# Substitutions in a minibinder against a Nocardioides PadR family regulator

The starting design was a 65-residue minibinder whose first two helices lay against a PadR family transcriptional regulator from Nocardioides. All structures and effects on binding described here were computed, not measured.

Target: TLSRMTGRDVGASRETLLMRGVLDMCVLAILEGEPLHAYGLVQRLQECGFSAVSYGTVYPLVTRLKKQGLVDQTLEESPSGPARNVLQVNRSGRTALRLWSEQWHRTTEITRRALSASQETRGNENHVS

Starting design: DENMSIKELADAIYAAFKGGNTADARYFSYLFTKKLAAGDDDDDDEIDEDEFKLVISIVIYLLLN

Binder helix 1 lay along target Tyr55 and Tyr59, and the N-terminal loop reached target Tyr39. The following loop and helix 2 contacted target Tyr55, Tyr59, Gln73 and the stretch from Ser80 to Asn85. Each round was compared with the baseline, the best design up to that point. Substitutions always refer to the binder.

## 1. E8A and D24N

Under E8A and D24N, the interface was predicted to become much weaker. Glu8 in helix 1 had packed against target Tyr55, while Asp24 in helix 2 had hydrogen-bonded to target Tyr59 and the backbone of target Asn85. The variant could not be placed reliably. Either the shorter side chain at 8 or the lost charge at 24 could have been responsible.

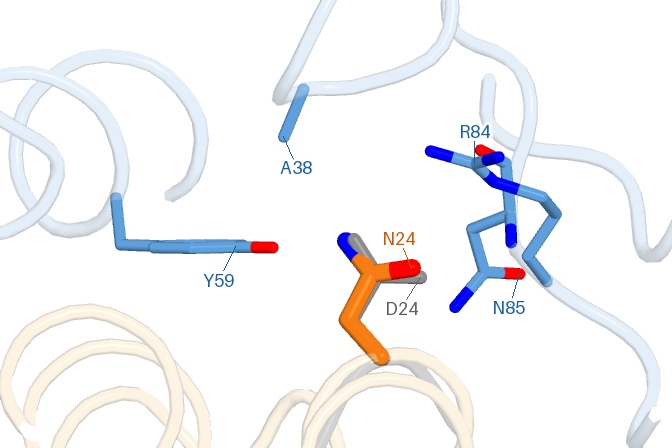
D24N laid onto the earlier pose near target Ala38, Tyr59, Arg84 and Asn85, with the old side chain gray, the new one orange and target residues blue. Throughout, dashed lines are the polar contacts of just the one model drawn; the description keeps to bonds found in a majority of the models.

## 2. A16S

A16S had no expected effect on affinity and was not kept. Ser16 in helix 1 rested against target Tyr59 just as alanine had, suggesting room for a small hydroxyl group but no benefit from it.

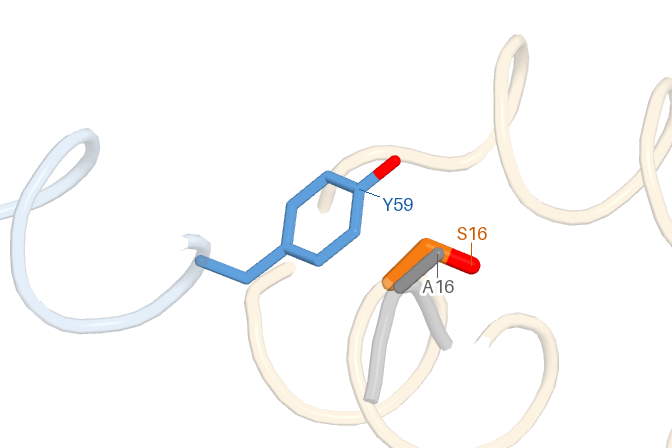
A16S beside target Tyr59.

## 3. Y27Q and F28Y

The Y27Q, F28Y variant probably bound far worse, according to the prediction. In helix 2, Tyr27 had packed against and hydrogen-bonded to target Arg84, and Phe28 had touched target Tyr55 and Tyr59. With one ring removed and the other made more polar, no dependable binding position emerged.

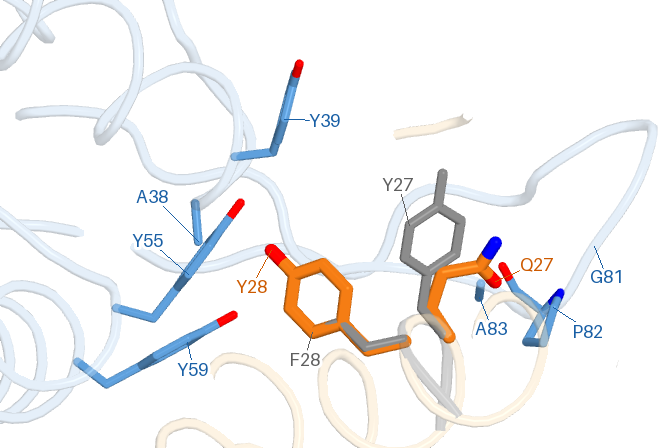
Y27Q and F28Y laid onto the earlier pose near target Tyr55, Tyr59 and Pro82.

## 4. A15E and N21D

With A15E and N21D, the modelled interface weakened. Ala15 in helix 1 had sat against target Tyr55 and Tyr59, and Asn21 in the following loop had hydrogen-bonded to target Gln73 and Asn85. The variant's placement was uncertain. A larger, charged side chain against two aromatic rings may have been costly, but the substitutions were not separated.

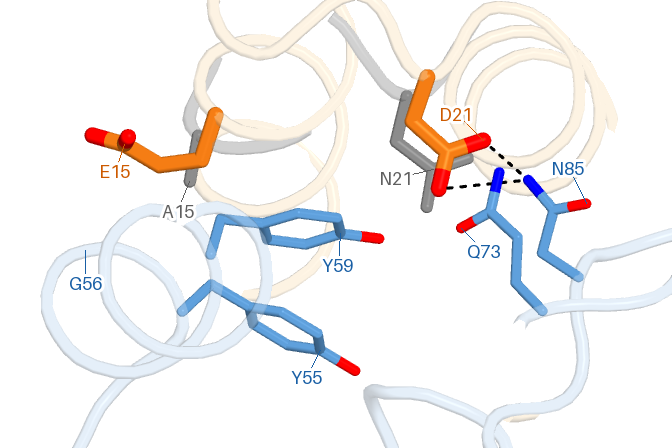
A15E and N21D with target Tyr55, Tyr59, Gln73 and Asn85.

## 5. E2D and A16Y

The computed effect of E2D and A16Y on affinity was strongly detrimental. Glu2 in the N-terminal loop had made no consistent contact, whereas Ala16 had lain against target Tyr59. No convincing complex formed, and crowding by the new ring at 16 seemed the likelier cause.

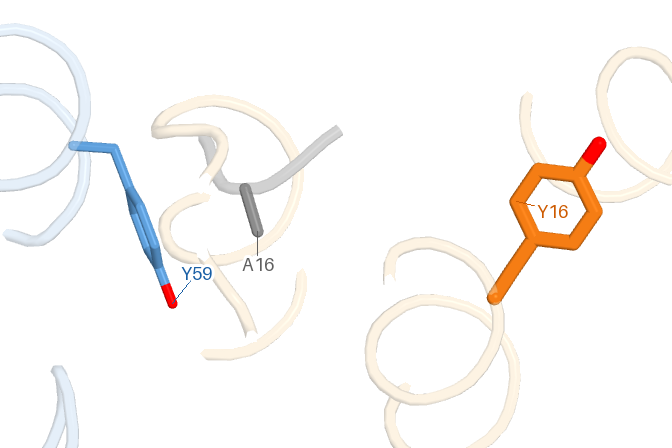
A16Y laid onto the earlier pose beside target Tyr59.

## 6. F28Y

The F28Y variant was predicted to bind worse. One added hydroxyl on the ring that had met target Tyr55 and Tyr59 left the binding position unresolved, perhaps because it lacked space or a hydrogen-bond partner. The larger loss in round 3 suggested that Y27Q had done additional harm there.

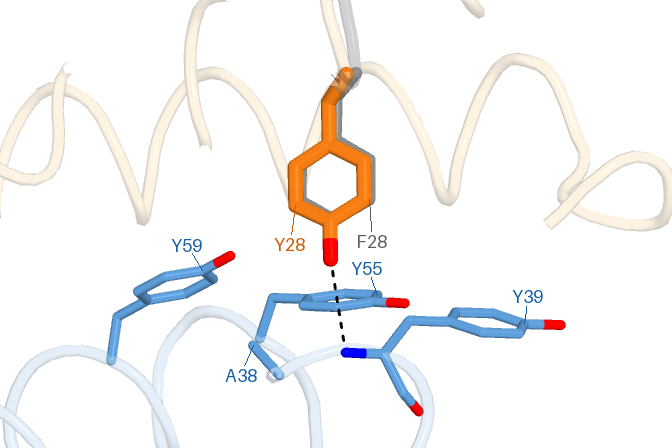
F28Y with target Ala38, Tyr39, Tyr55 and Tyr59.

## 7. E51F and L64N

Under E51F and L64N, the predicted interface became stronger, and both entered the baseline. Neither helix 3 position consistently touched the target before or after, and binder Asn21 lost its hydrogen bond to target Gln73. The contacts therefore did not explain the gain.

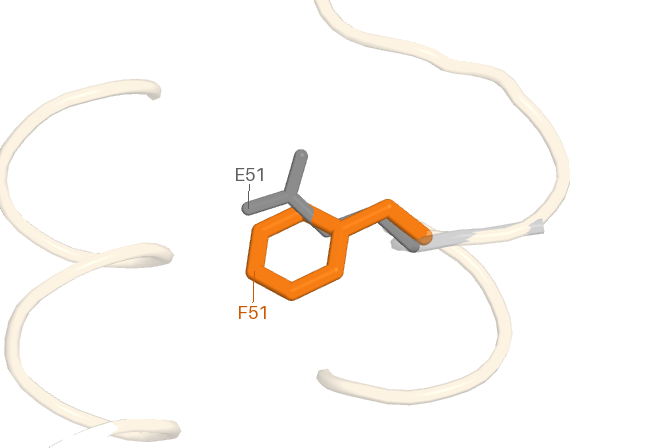
E51F, with no target residue close enough to draw.

## 8. E8G and A12R

The expected effect of E8G and A12R on affinity was severely detrimental. Both helix 1 positions had packed against target Tyr55, and the variant found no trustworthy placement. Glycine removes a side chain and tends to destabilize helices, while arginine needs far more room than alanine. Either could have disrupted this patch.

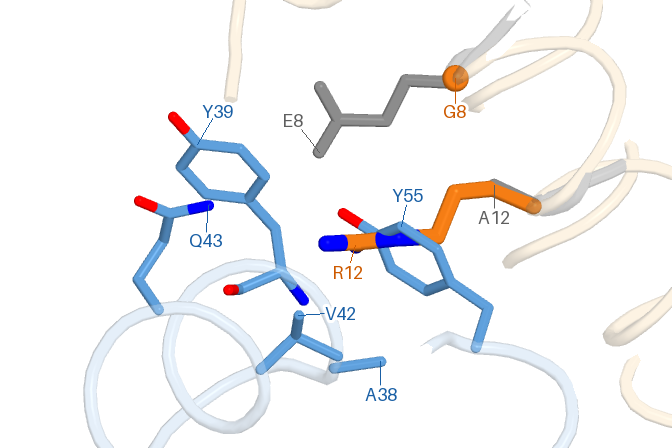
E8G and A12R laid onto the earlier pose near target Tyr39, Gln43 and Tyr55.

## 9. N21E

The N21E variant was predicted to bind better and became the baseline. Like asparagine, Glu21 packed against target Tyr59 and hydrogen-bonded to target Asn85, but it also formed a salt bridge with target Lys66 and restored the bond to target Gln73. Nearby, binder Asp24 gained packing and another hydrogen bond with target Asn85. Glutamate's reach and negative charge apparently suited this polar cluster.

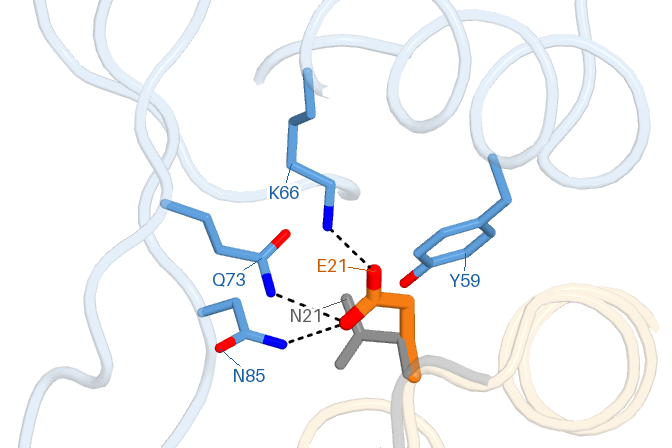
N21E with target Tyr59, Lys66, Gln73 and Asn85.

## 10. D11E

Under D11E, the modelled interface became neither stronger nor weaker, so the baseline stood. Both acidic side chains only grazed target Tyr55 from helix 1, and the extra methylene added no contact.

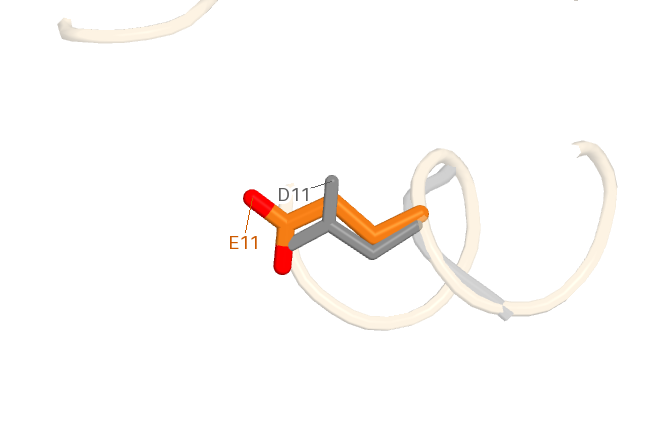
D11E, with no target residue near enough to show.

## 11. E8K

The computed effect of E8K on affinity was detrimental. In this baseline Glu8 only brushed target Gln43 and Tyr55, and lysine kept no lasting contact. The charge reversal may have mattered, though such light contacts offered little explanation.

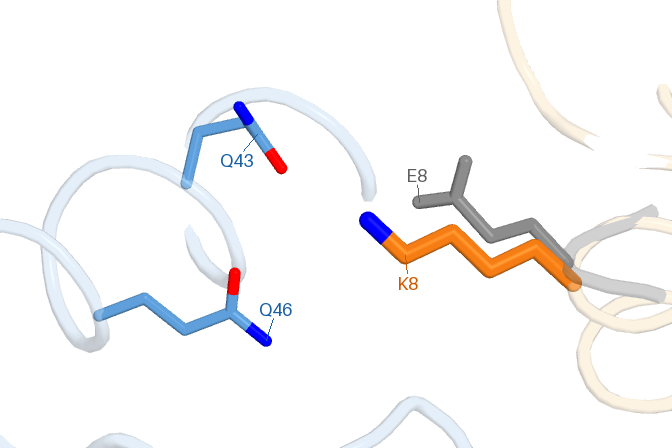
E8K near target Gln43 and Gln46.

## 12. E2Q and Y27F

The E2Q, Y27F variant was expected to bind about equally well and was not kept. Gln2 packed against target Tyr39, which glutamate had only skimmed. Phe27 lost the hydrogen bond to target Arg84 but still lay against it and target Pro82, and binder Phe28 recovered a lapsed contact with target Tyr59. The ring at 27 seemed more important than its hydroxyl, unless the other changes masked a loss.

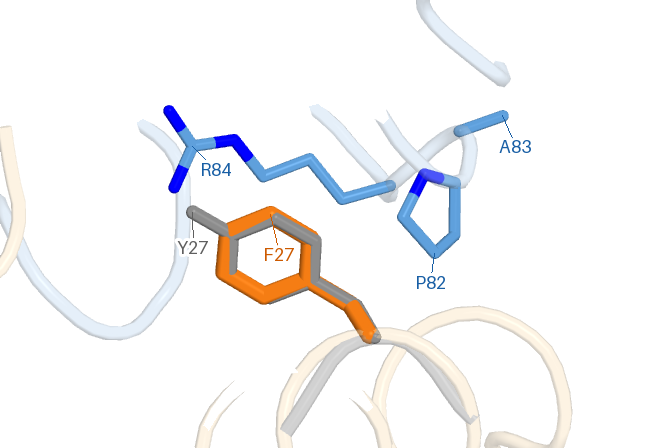
Y27F with target Pro82, Ala83 and Arg84.

## 13. G19A and F52L

With G19A and F52L, the predicted interface strengthened, and both were carried forward. Gly19 in helix 1 had been in marginal contact with target Thr63, whereas Ala19 packed against target Tyr59, as binder Phe28 now did again. Position 52 in helix 3 made no regular contact in either form. The added methyl group, which also favors a helix, was a plausible contributor but was not tested alone.

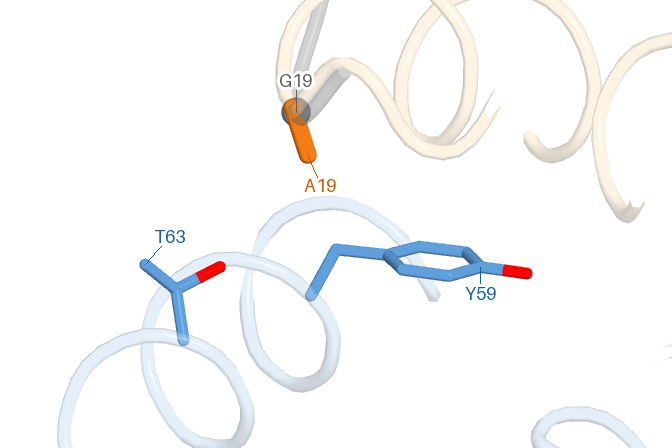
G19A with target Tyr59 and Thr63.

## 14. D24I and Y27F

The expected effect of D24I and Y27F on affinity was heavily detrimental, and the complex could not be modelled with confidence. Asp24 had hydrogen-bonded to target Tyr59 and Asn85, which isoleucine's side chain cannot do. Y27F removed the hydroxyl that had bonded to target Arg84, but it had been tolerated in round 12, making D24I the likelier cause.

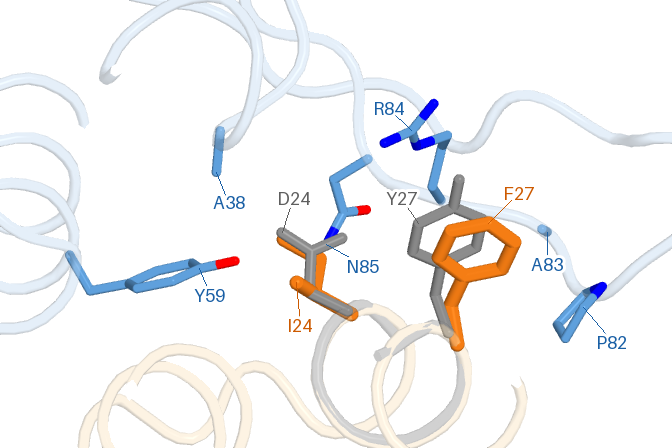
D24I and Y27F laid onto the earlier pose near target Tyr59, Pro82, Arg84 and Asn85.

## 15. A16M

The A16M variant was predicted to bind far worse. Alanine had fitted against target Tyr59, but methionine left the binder without a reliable position. Together with the serine and tyrosine variants, this suggested that size was the limit at position 16.

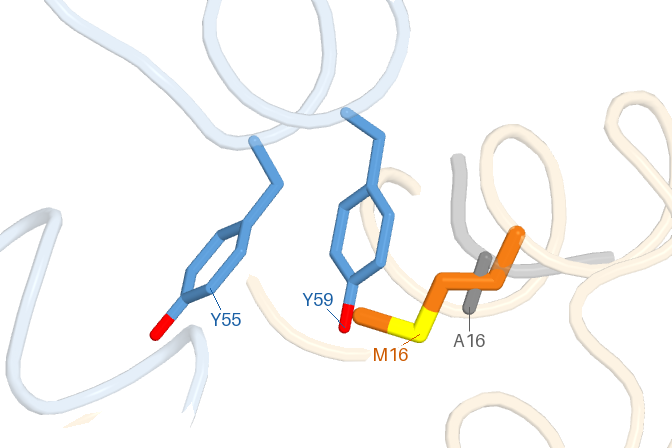
A16M with target Tyr55 and Tyr59.

## 16. D24W

Under D24W, the computed interface became much weaker. A bulky indole replaced the small carboxylate that had linked target Tyr59 and Asn85, and no credible arrangement remained. Lost hydrogen bonds and crowding were both plausible causes.

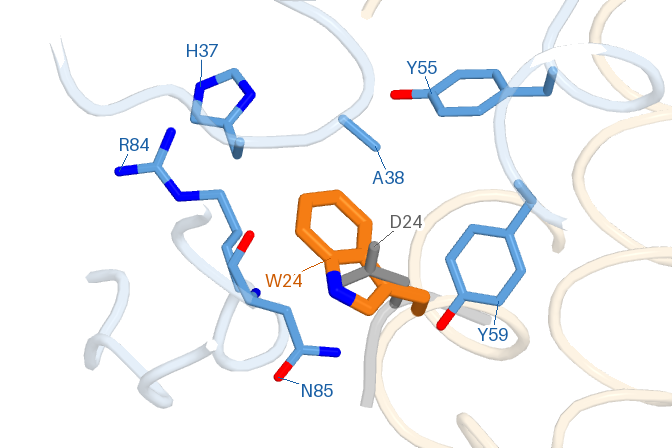
D24W among target His37, Tyr55, Tyr59, Arg84 and Asn85.

## 17. E8Q and E21L

The predicted effect of E8Q and E21L on affinity was strongly detrimental. Glu8 had packed against and hydrogen-bonded to target Tyr55 in this baseline, while Gln8 held no stable contact. Leu21 still touched target Tyr59 but lost the salt bridge to target Lys66 and the bonds to target Gln73 and Asn85. Both losses may have contributed.

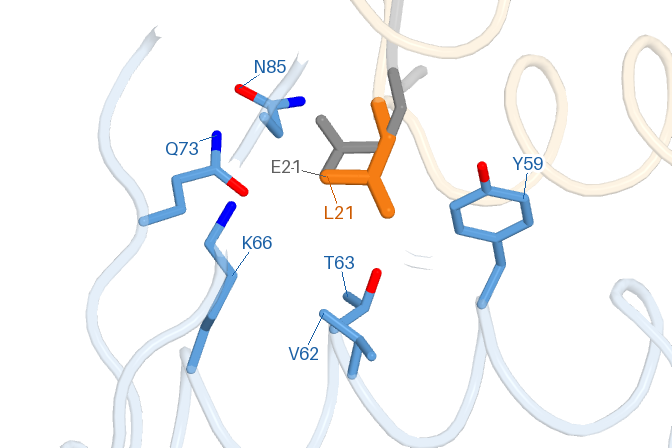
E21L with target Tyr59, Lys66, Gln73 and Asn85.

## What the predictions favor

The best design came from round 13 and carried G19A, N21E, E51F, F52L and L64N. Its interface was modelled confidently, and it was predicted to bind far better than the start.

Final design: DENMSIKELADAIYAAFKAGETADARYFSYLFTKKLAAGDDDDDDEIDEDFLKLVISIVIYLLNN

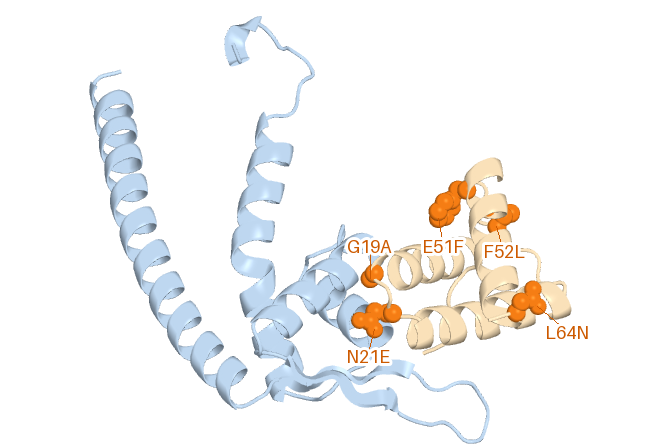
The final complex, with the target pale blue, the binder pale orange and side chains that differ from the start as orange spheres.

The predictions favored a close, mostly nonpolar fit over target Tyr55 and Tyr59, supplied by alanines at binder positions 12, 15, 16 and 19 and phenylalanine at 28. Serine was tolerated at 16, but bulk there and a hydroxyl at 28 were disfavored. Larger, charged residues at 12 or 15 also fared poorly, though only in paired substitutions.

Beside that patch, the predictions favored acidic side chains: Glu21 reaching target Lys66, Gln73 and Asn85, and Asp24 linking target Tyr59 and Asn85. Every variant that replaced Asp24 or Glu8, or put leucine at 21, was predicted to bind worse, although only D24W and E8K were tested alone. An aromatic ring at binder position 27 appeared to suit target Pro82 and Arg84. Overall, the modelled target favored small side chains against its two central tyrosines, with well-placed carboxylates around them.